A binder for this site on a fungal histidinol-phosphatase faces a mixed chemical problem. Hydrophobic side chains lie among charged ones and beside exposed backbone, so it has to cover greasy surface without leaving buried polar groups short of partners.

Target sequence: MAFTMHSHSGQFCPGHAKDQLEAIIQHAISIGYKTMGLTEHMPRLETADLYPEELEEGDPEASIAVLAPRHEAYLLEAQRLREKYASQIDLLIGFEGEWYRPAYGPFIRSLASHPAVDYFIGSLHHVNAVPIDYSREMYLDAMRTAGAGEEAMYERYYDQQHEMLTALEPRVVGHFDLVRLMSEDPGRDVRAWDGVWERIVRNLRVMDEATHESETAPALWLI

Starting design, a 65-residue minibinder: VSELVKALLEVLLNWEKIGLGKKTVETPDVFVLDRAIKTYPNGVEHYQVVIRFKGFIIEFFQRIQ

Modelled complex:
């Protein structure tokens, strides 16, 4: 059965995708999707948290100022489209959360409390608030903040992931092992790094021990 | 370590084979929902394996070279 729980549009995530949200939904219907999660990136609160491509020509404050209104417009459009296409596809409305630092926790919970939001993705694209998925240069910058080498980088990544999992208990955990993406050896067997391996197992145990039940999104748990 | 965690570790350790459909993980509470080769926005290719377990969904991926 075709489905997805992680999607973005060009309409509400410019730079990450190209198309209008409705066009993406129409395409998913045309290829047989029965359920689709809509998950545009959450607003950011600080200019330091933006990727370089999100910055308007030297006006970082303008780049931040558009994010909250864009998110509200996204939620309105998502609700409209869910109603419009209800006989053809089940749309779940959510957002992709980003765990920059613990101070974002209350903000993410506030976003999740919106009546239209069915769930959210907990994602980690940064180590110590430095992107690990944008460029090799920034990956190396992130690694320097974590200590001596890639082993420390991985340990910090999974410690941040632990913070996120325990604070938020997200229904969807995005790209569990993203720290591999731009590493020296993305296929490395991390079992040789005892500290990294222990953190991976710990984080999976946290998810295993947590409980989620939702009467408002039962279709999410049937797929 | 529970059977659920063991199954998730199996996915983590065998992501390429599972992503290619050469290996499966089957338990009452763990389901492989999707297997794909995808291109990250920066052009890097990766395997993605999407798992449902209990009330969670988790995405694994690994860079292809």
């Amino acid at each position: 059965m075709a489905f997805t729980m992680h999607s973005h549009s060009g309409q509400f995530c410019p730079g990450h995708a190209k198309d209008q949200l409705e066009a993406i939904i129409q395409h998913a219907i045309s290829i047989g999707y029965k359920t689709m999660g809509l998950t545009e990136h959450m607003p950011r609160l600080e200019t330091a948290d933006l990727y370089p491509e999100e910055l308007e020509e030297g006006d970082p404050e303008a780049s931040i100022a558009v994010l909250a209104p864009r998110h509200e417009a996204y939620l309105l459009e998502a609700q409209r489209l869910r109603e419009k296409y209800a006989s053809q596809i089940d749309l779940l409305i959510g957002f992709e959360g980003e765990w920059y630092r613990p101070a974002y926790g209350p903000f993410i919970r506030s976003l999740a409390s919106h009546p239209a939001v069915d769930y959210f993705i907990g994602s980690l694209h940064h180590v110590n608030a430095v992107p690990i998925d944008y460029s090799r240069e920034m990956y190396l910058d992130a690694m320097r903040t974590a200590g001596a080498g890639e082993e420390a980088m991985y340990e910090r990544y999974y410690d941040q992931q632990h913070e996120m999992l325990t604070a938020l208990e997200p229904r969807v955990v995005g790209h569990f092992d993203l720290v591999r993406l731009m590493s020296e050896d993305p296929g490395r067997d991390v079992r040789a790094w005892d500290g990294v391996w222990e953190r991976i197992v710990r984080n999976l145990r946290v998810m295993d021990e947590a409980t989620h039940e939702s009467e408002t999104a039962p279709a999410l748990w049937l797929i | 370590v529970s059977e659920l965690v063991k199954a998730l570790l199996e996915v983590l350790l065998n992501w390429e084979k599972i992503g290619l459909g050469k290996k499966t993980v089957e338990t009452p509470d763990v389901f492989v929902l999707d297997r794909a080769i995808k291109t990250y926005p920066n052009g890097v290719e990766h395997y993605q394996v999407v798992i449902r377990f209990k009330g969670f969904i988790i995405e694994f991926f690994q860079r292809i070279q």

All structures and binding effects described here are computed, not measured. Each mutant is compared with the reference, meaning the best design up to that point, which at first is the starting design.

## Mutant 1: F61D

Binder F61, in strand 3, lies against target H175, L178 and L181, and its backbone hydrogen-bonds to target D177. Is the F61D mutant worse at binding than the reference?

No, it is predicted to be about equivalent, and the reference stands. D61 keeps the H175 contact and the backbone bond but leaves the leucines. Elsewhere, binder Y40 and E59 lose hydrogen bonds while N42 gains one. The ring appears dispensable in this background.

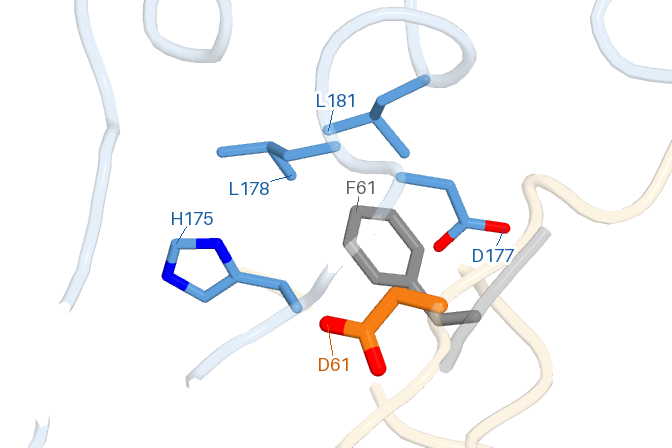
F61D near target H175, D177, L178 and L181, with the old side chain gray, the new one orange and target residues blue. The close-ups each come from a single predicted structure, whose polar contacts are dashed; the text counts only contacts that most of the models share.

## Mutant 2: F53V

Binder F53, in strand 2, rests on target M207. What does F53V do to affinity?

It leaves predicted affinity about where it was, so F53 stays. The smaller valine gives up M207 and only grazes target T211, which suggests that the ring's contact with the methionine contributes little.

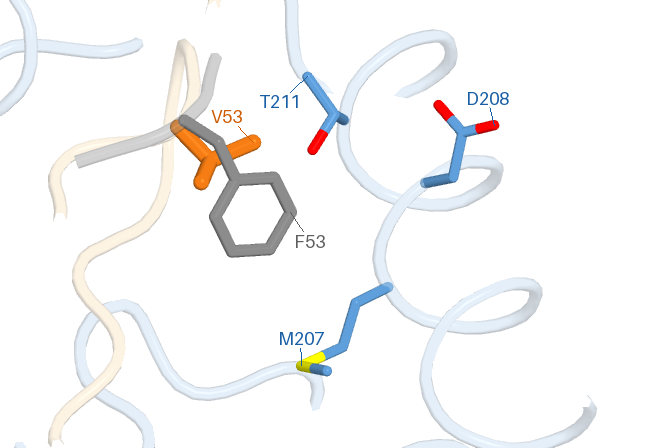
F53V with target M207, D208 and T211.

## Mutant 3: I58D

Binder I58, in strand 3, sits against target F176 and M207. What verdict describes the binding consequence of I58D?

Decline, and the predicted decline is large. The mutant cannot be placed reliably on the target, so its contacts are unknown. A likely cause is the cost of stripping water from a carboxylate to set it between hydrophobic side chains.

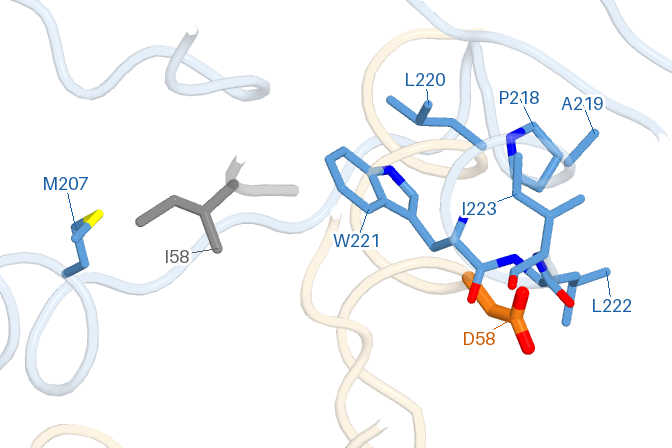
I58D laid onto the reference's pose, with target M207 and P218 through I223.

## Mutant 4: P41Q

Binder P41, in the loop between strands 1 and 2, only brushes target H16. What is the verdict on P41Q?

Strongly detrimental to predicted binding. No dependable bound arrangement emerges, and so faint a contact hardly explains the loss. Proline restricts the backbone, so it may shape the turn that presents neighboring binder Y40 to the target.

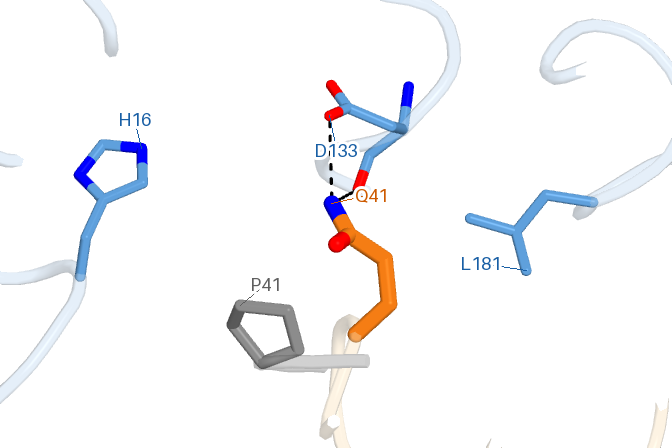
P41Q with target H16, D133 and L181.

## Mutant 5: I57Y

Binder I57, in strand 3, touches target M5 and V172 and pairs backbone to backbone with target R171 and V173. Is I57Y likely to reinforce the interaction?

No, predicted binding is left much as it is, and I57 stays. Tyrosine keeps the backbone bonds and V172 while trading M5 for target W221. The preserved pairing may be why this background tolerates the larger side chain.

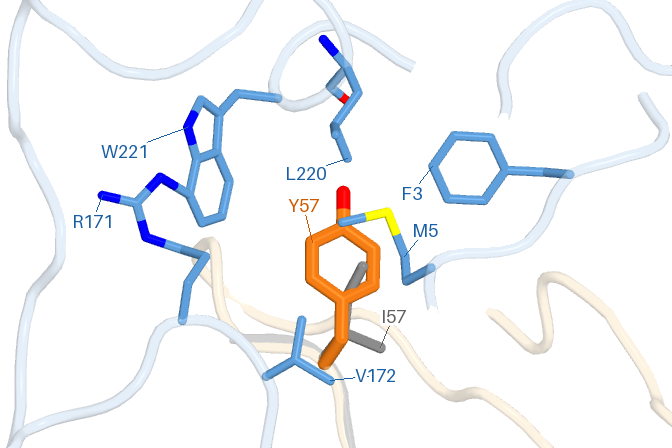
I57Y with target F3, M5, R171, V172, L220 and W221.

## Mutant 6: I58F

I58F puts an aromatic ring in place of the binder isoleucine that meets target F176 and M207. In which direction does affinity shift?

Downward; predicted affinity drops. The mutant has no trustworthy placement from which to read contacts. Since aspartate also fares badly here, the position probably needs both hydrophobicity and a suitable shape, and phenylalanine supplies only the former.

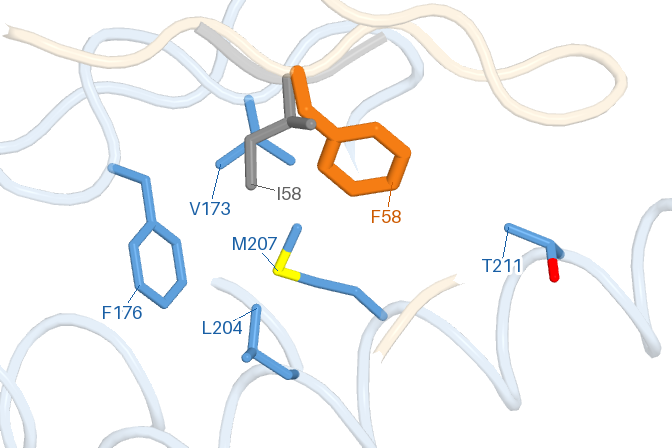
I58F with target V173, F176, L204, M207 and T211.

## Mutant 7: F31K

Binder F31, in strand 1, makes no lasting contact with the target. Is the F31K mutant worse at binding than the reference?

No, it is predicted to be far better, and it becomes the reference. K31 has no consistent target partner either, so contacts do not explain the gain. Replacing a possibly exposed hydrophobic ring with a charged side chain may favor the binder's fold.

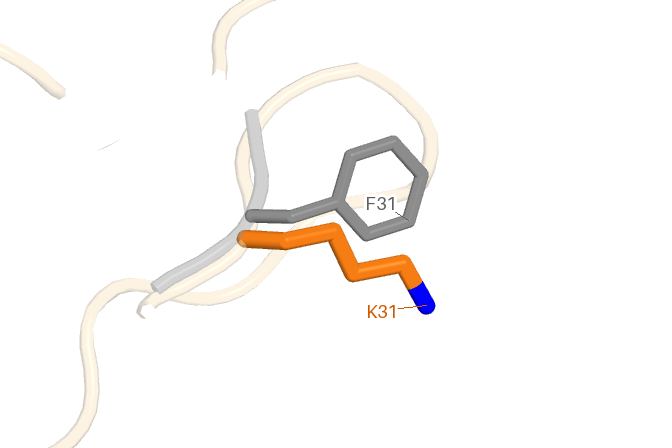
F31K, with no target residue close enough to be drawn.

## Mutant 8: L8V

Binder L8, in the helix, leans on target L204. What does L8V do to affinity?

It raises predicted affinity, and L8V joins F31K in the reference. V8 still meets L204, but neighboring contacts shift. Binder L4 moves from target D208 to L204, binder V5 leaves target R205 for W197 and V201, and binder S2 loses its hydrogen bond to D208. The shorter side chain may let the helix settle more comfortably on this hydrophobic patch.

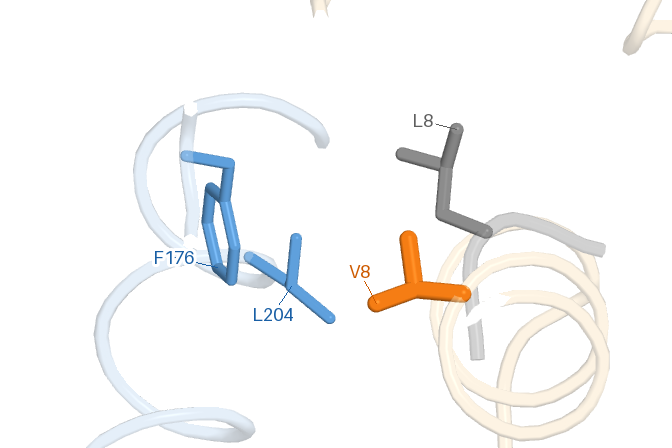
L8V with target F176 and L204.

## Mutant 9: F61D

In the current reference, binder F61 touches target H175 and makes its backbone bond to target D177. What is the binding consequence of F61D here?

Decline, according to the prediction. D61 hydrogen-bonds to H175 and keeps the backbone bond, but binder Y40, R52 and E59 lose hydrogen bonds to the target. The Y40 and E59 losses also accompany the earlier, neutral F61D, so contacts explain the difference poorly. The cost of this charge seems to depend on the background.

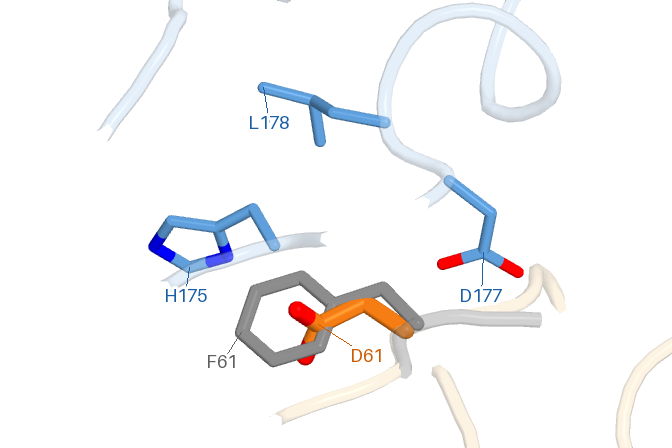
F61D with target H175, D177 and L178.

## Mutant 10: H46Y

Binder H46, in strand 2, makes glancing contact with target L181. What is the verdict on H46Y?

Detrimental to predicted binding. Y46 finds no stable partner, and hydrogen bonds from binder N42 and R52 to the backbone of target D133 and I223, respectively, disappear. The larger ring may disturb how the binder's sheet sits while adding nothing in return.

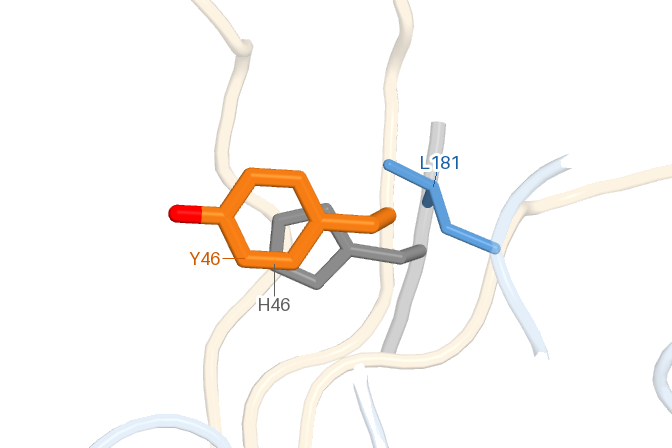
H46Y with target L181.

## Mutant 11: V1M

Binder V1, at the amino terminus, has no persistent target contact. Is V1M likely to reinforce the interaction?

No, binding is expected to stay about the same, and V1 is kept. Methionine does not engage the target either, as might be expected of a loose chain end.

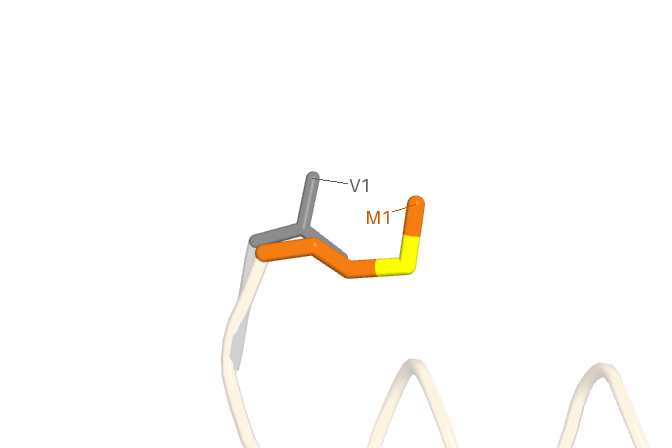
V1M, with no target residue near enough to be drawn.

## Mutant 12: G55K

Binder G55, in the turn between strands 2 and 3, lightly touches target R171, H212 and W221. Which way does G55K shift affinity?

Downward; predicted affinity drops sharply. Lysine lies against H212 and W221, yet binder Y40 and N42 lose their hold on target D133. Glycine allows backbone angles that other residues resist, so the substitution may strain the turn and displace the sheet. Local contacts can be gained while the whole interface suffers.

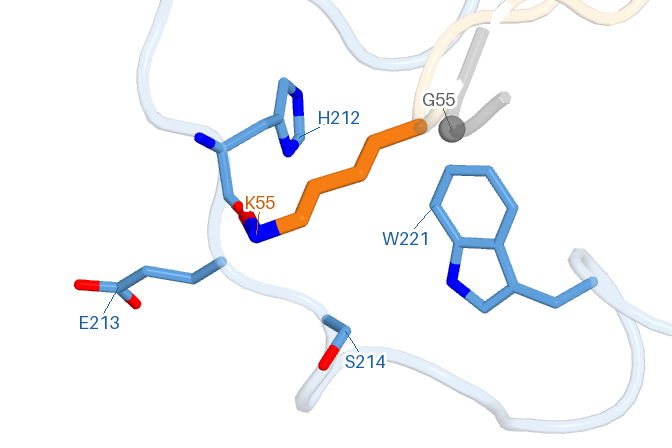
G55K with target H212, E213, S214 and W221.

## Mutant 13: I57Y

Binder I57 still touches target M5 and V172 and pairs with the backbone of target R171 and V173. With F31K and L8V present, is the I57Y mutant worse at binding than the reference?

Yes, it is predicted to be worse. Y57 keeps those contacts, adds target W221 and hydrogen-bonds to its backbone. However, binder Y40 comes away from target D133 and L178, whereas in the earlier I57Y it loses only its hydrogen bond. In this background, accommodating the ring may cost more elsewhere than it gains locally.

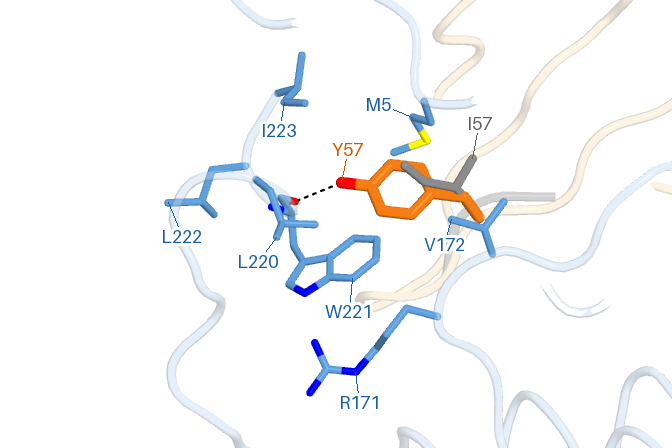
I57Y with target M5, R171, V172 and L220 through I223.

## Mutant 14: W15V

Binder W15, in the helix, skims target R180 and G187. What does W15V do to affinity?

It raises predicted affinity greatly, and W15V is carried into the reference. V15 itself only brushes target D177 and R180. Along the helix, binder S2 regains target D208 and binder V5 returns to target R205 and D208, while the contacts gained with L8V lapse. Removing a bulky, little-used ring may let the helix seat better, though the contacts alone do not account for so large a gain.

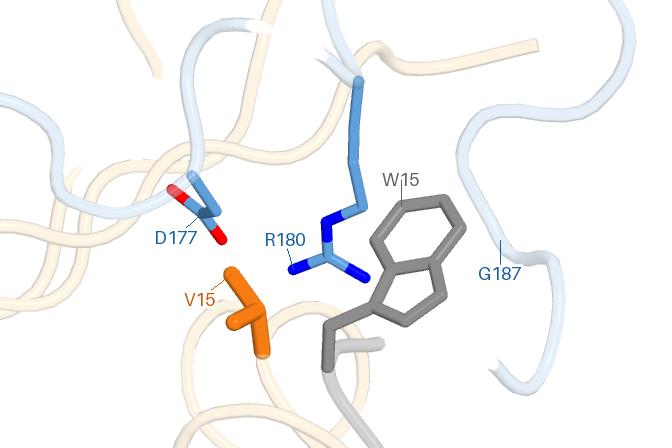
W15V with target D177, R180 and G187.

## Mutant 15: R63Y

Binder R63, in strand 3, hydrogen-bonds to the backbone of target L181 and S183 and lies along target L181 and P186. What verdict sums up the binding consequence of R63Y?

Decline, predicted to be steep. Tyrosine retains only P186, and binder N42 and F60 also lose contacts. Arginine's long, flexible side chain can donate hydrogen bonds to neighboring carbonyls at once, an arrangement that a rigid phenol probably cannot reproduce.

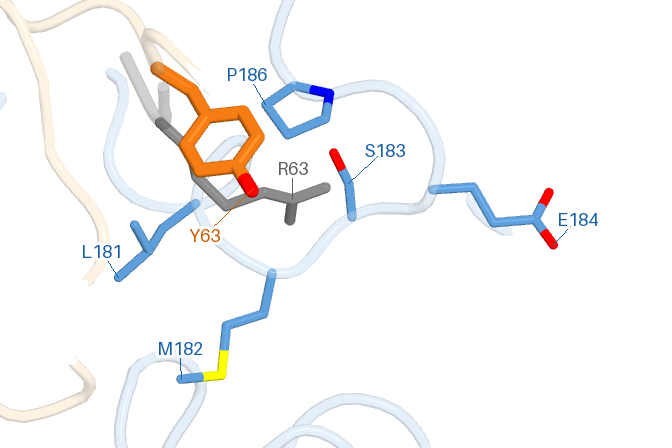
R63Y with target L181 through E184 and P186.

## Mutant 16: V5M

Binder V5, in the helix, contacts target L204, R205 and D208. What is the verdict on V5M?

Neutral for predicted binding, so V5 remains. Methionine keeps L204 and R205 and reaches target V201 in place of D208, while binder S2 loses its bond to D208. The hydrophobic gain and polar loss may roughly cancel.

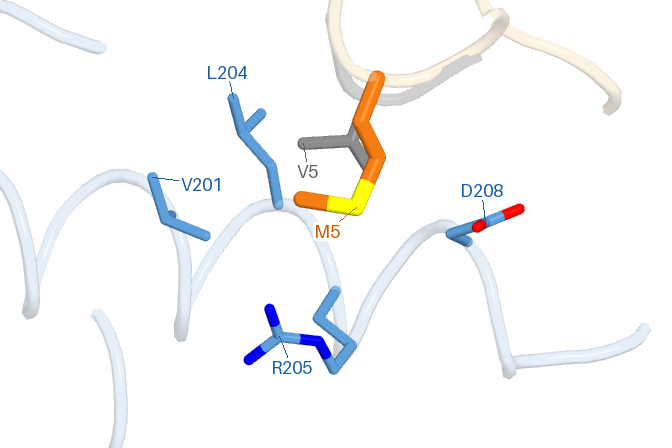
V5M with target V201, L204, R205 and D208.

## Mutant 17: F53I

Binder F53 now rests against target M207 and D208. Is F53I likely to reinforce the interaction?

No, the modelled interaction is about as strong as before, and the reference holds. Isoleucine scarcely reaches M207, while binder F61 and Q62 pick up contacts with target R180. Together with F53V, this suggests that the position does not need an aromatic ring.

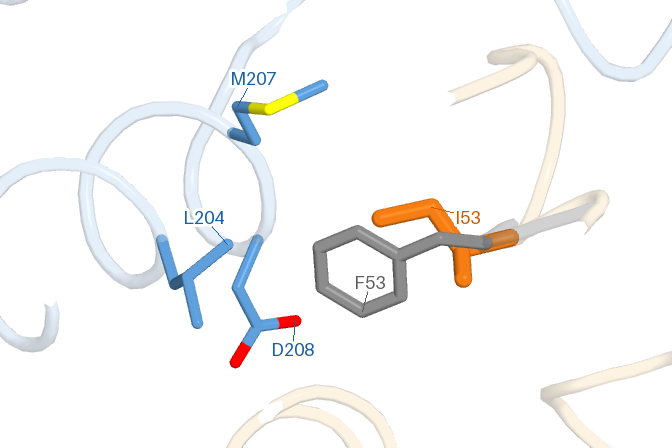
F53I with target L204, M207 and D208.

## Mutant 18: F56L

Binder F56, at the start of strand 3, nestles among target P170, R171, M207 and A210. In which direction does F56L shift affinity?

Neither; predicted affinity is essentially unchanged, and F56 is retained. Leucine keeps R171 and M207 but loses P170 and A210. A smaller hydrophobic side chain apparently covers enough of this patch.

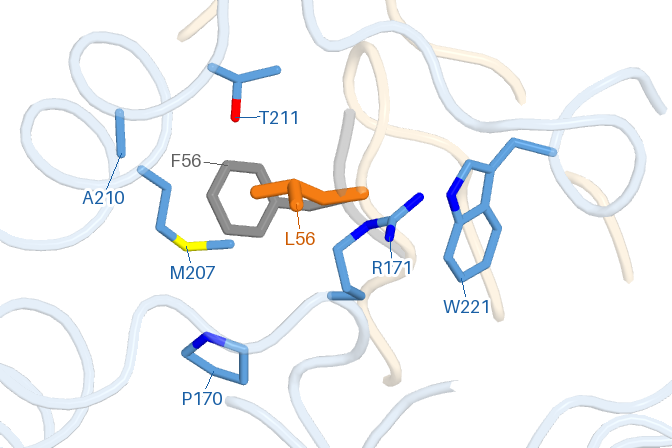
F56L with target P170, R171, M207, A210, T211 and W221.

## What this target wants

The best design overall carries F31K, L8V and W15V, and it is predicted to bind far better than the start.

Final sequence: VSELVKAVLEVLLNVEKIGLGKKTVETPDVKVLDRAIKTYPNGVEHYQVVIRFKGFIIEFFQRIQ

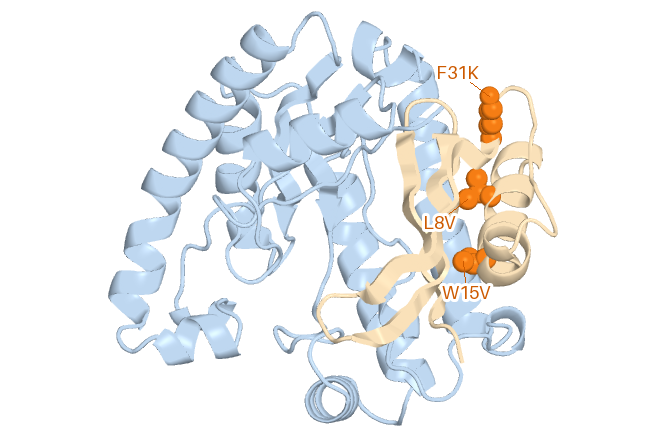
The final complex, with the target pale blue, the binder pale orange and the side chains changed by L8V, W15V and F31K as orange spheres.

The predictions favor a binder whose strand 3 pairs with the target's backbone, through binder I57, E59 and F61, along the target stretch from R171 to D177. Binder position 58 needs a compact hydrophobic side chain such as isoleucine against target F176 and M207. At binder position 63, arginine is favored, probably for its bonds to the backbone of target L181 and S183. Binder Y40 and K54 engage target D133 and D208, respectively, though neither is varied here.

On the binder's helix, V5, V8, L9, L12 and L13 cover the hydrophobic surface around target F176, W197 and L204. The predictions prefer valine to the larger starting residues at binder positions 8 and 15 and, away from the interface, lysine to phenylalanine at 31. Binder positions 5, 53 and 56 accept the other hydrophobic residues tried.

The predictions argue against replacing the binder's turn residues P41 and G55, however little they touch the target. They also disfavor aspartate or phenylalanine at binder position 58 and tyrosine at 46 or 63. Aspartate at 61 and tyrosine at 57 are best avoided too, since both are neutral in the starting design but lower predicted affinity once F31K and L8V are present.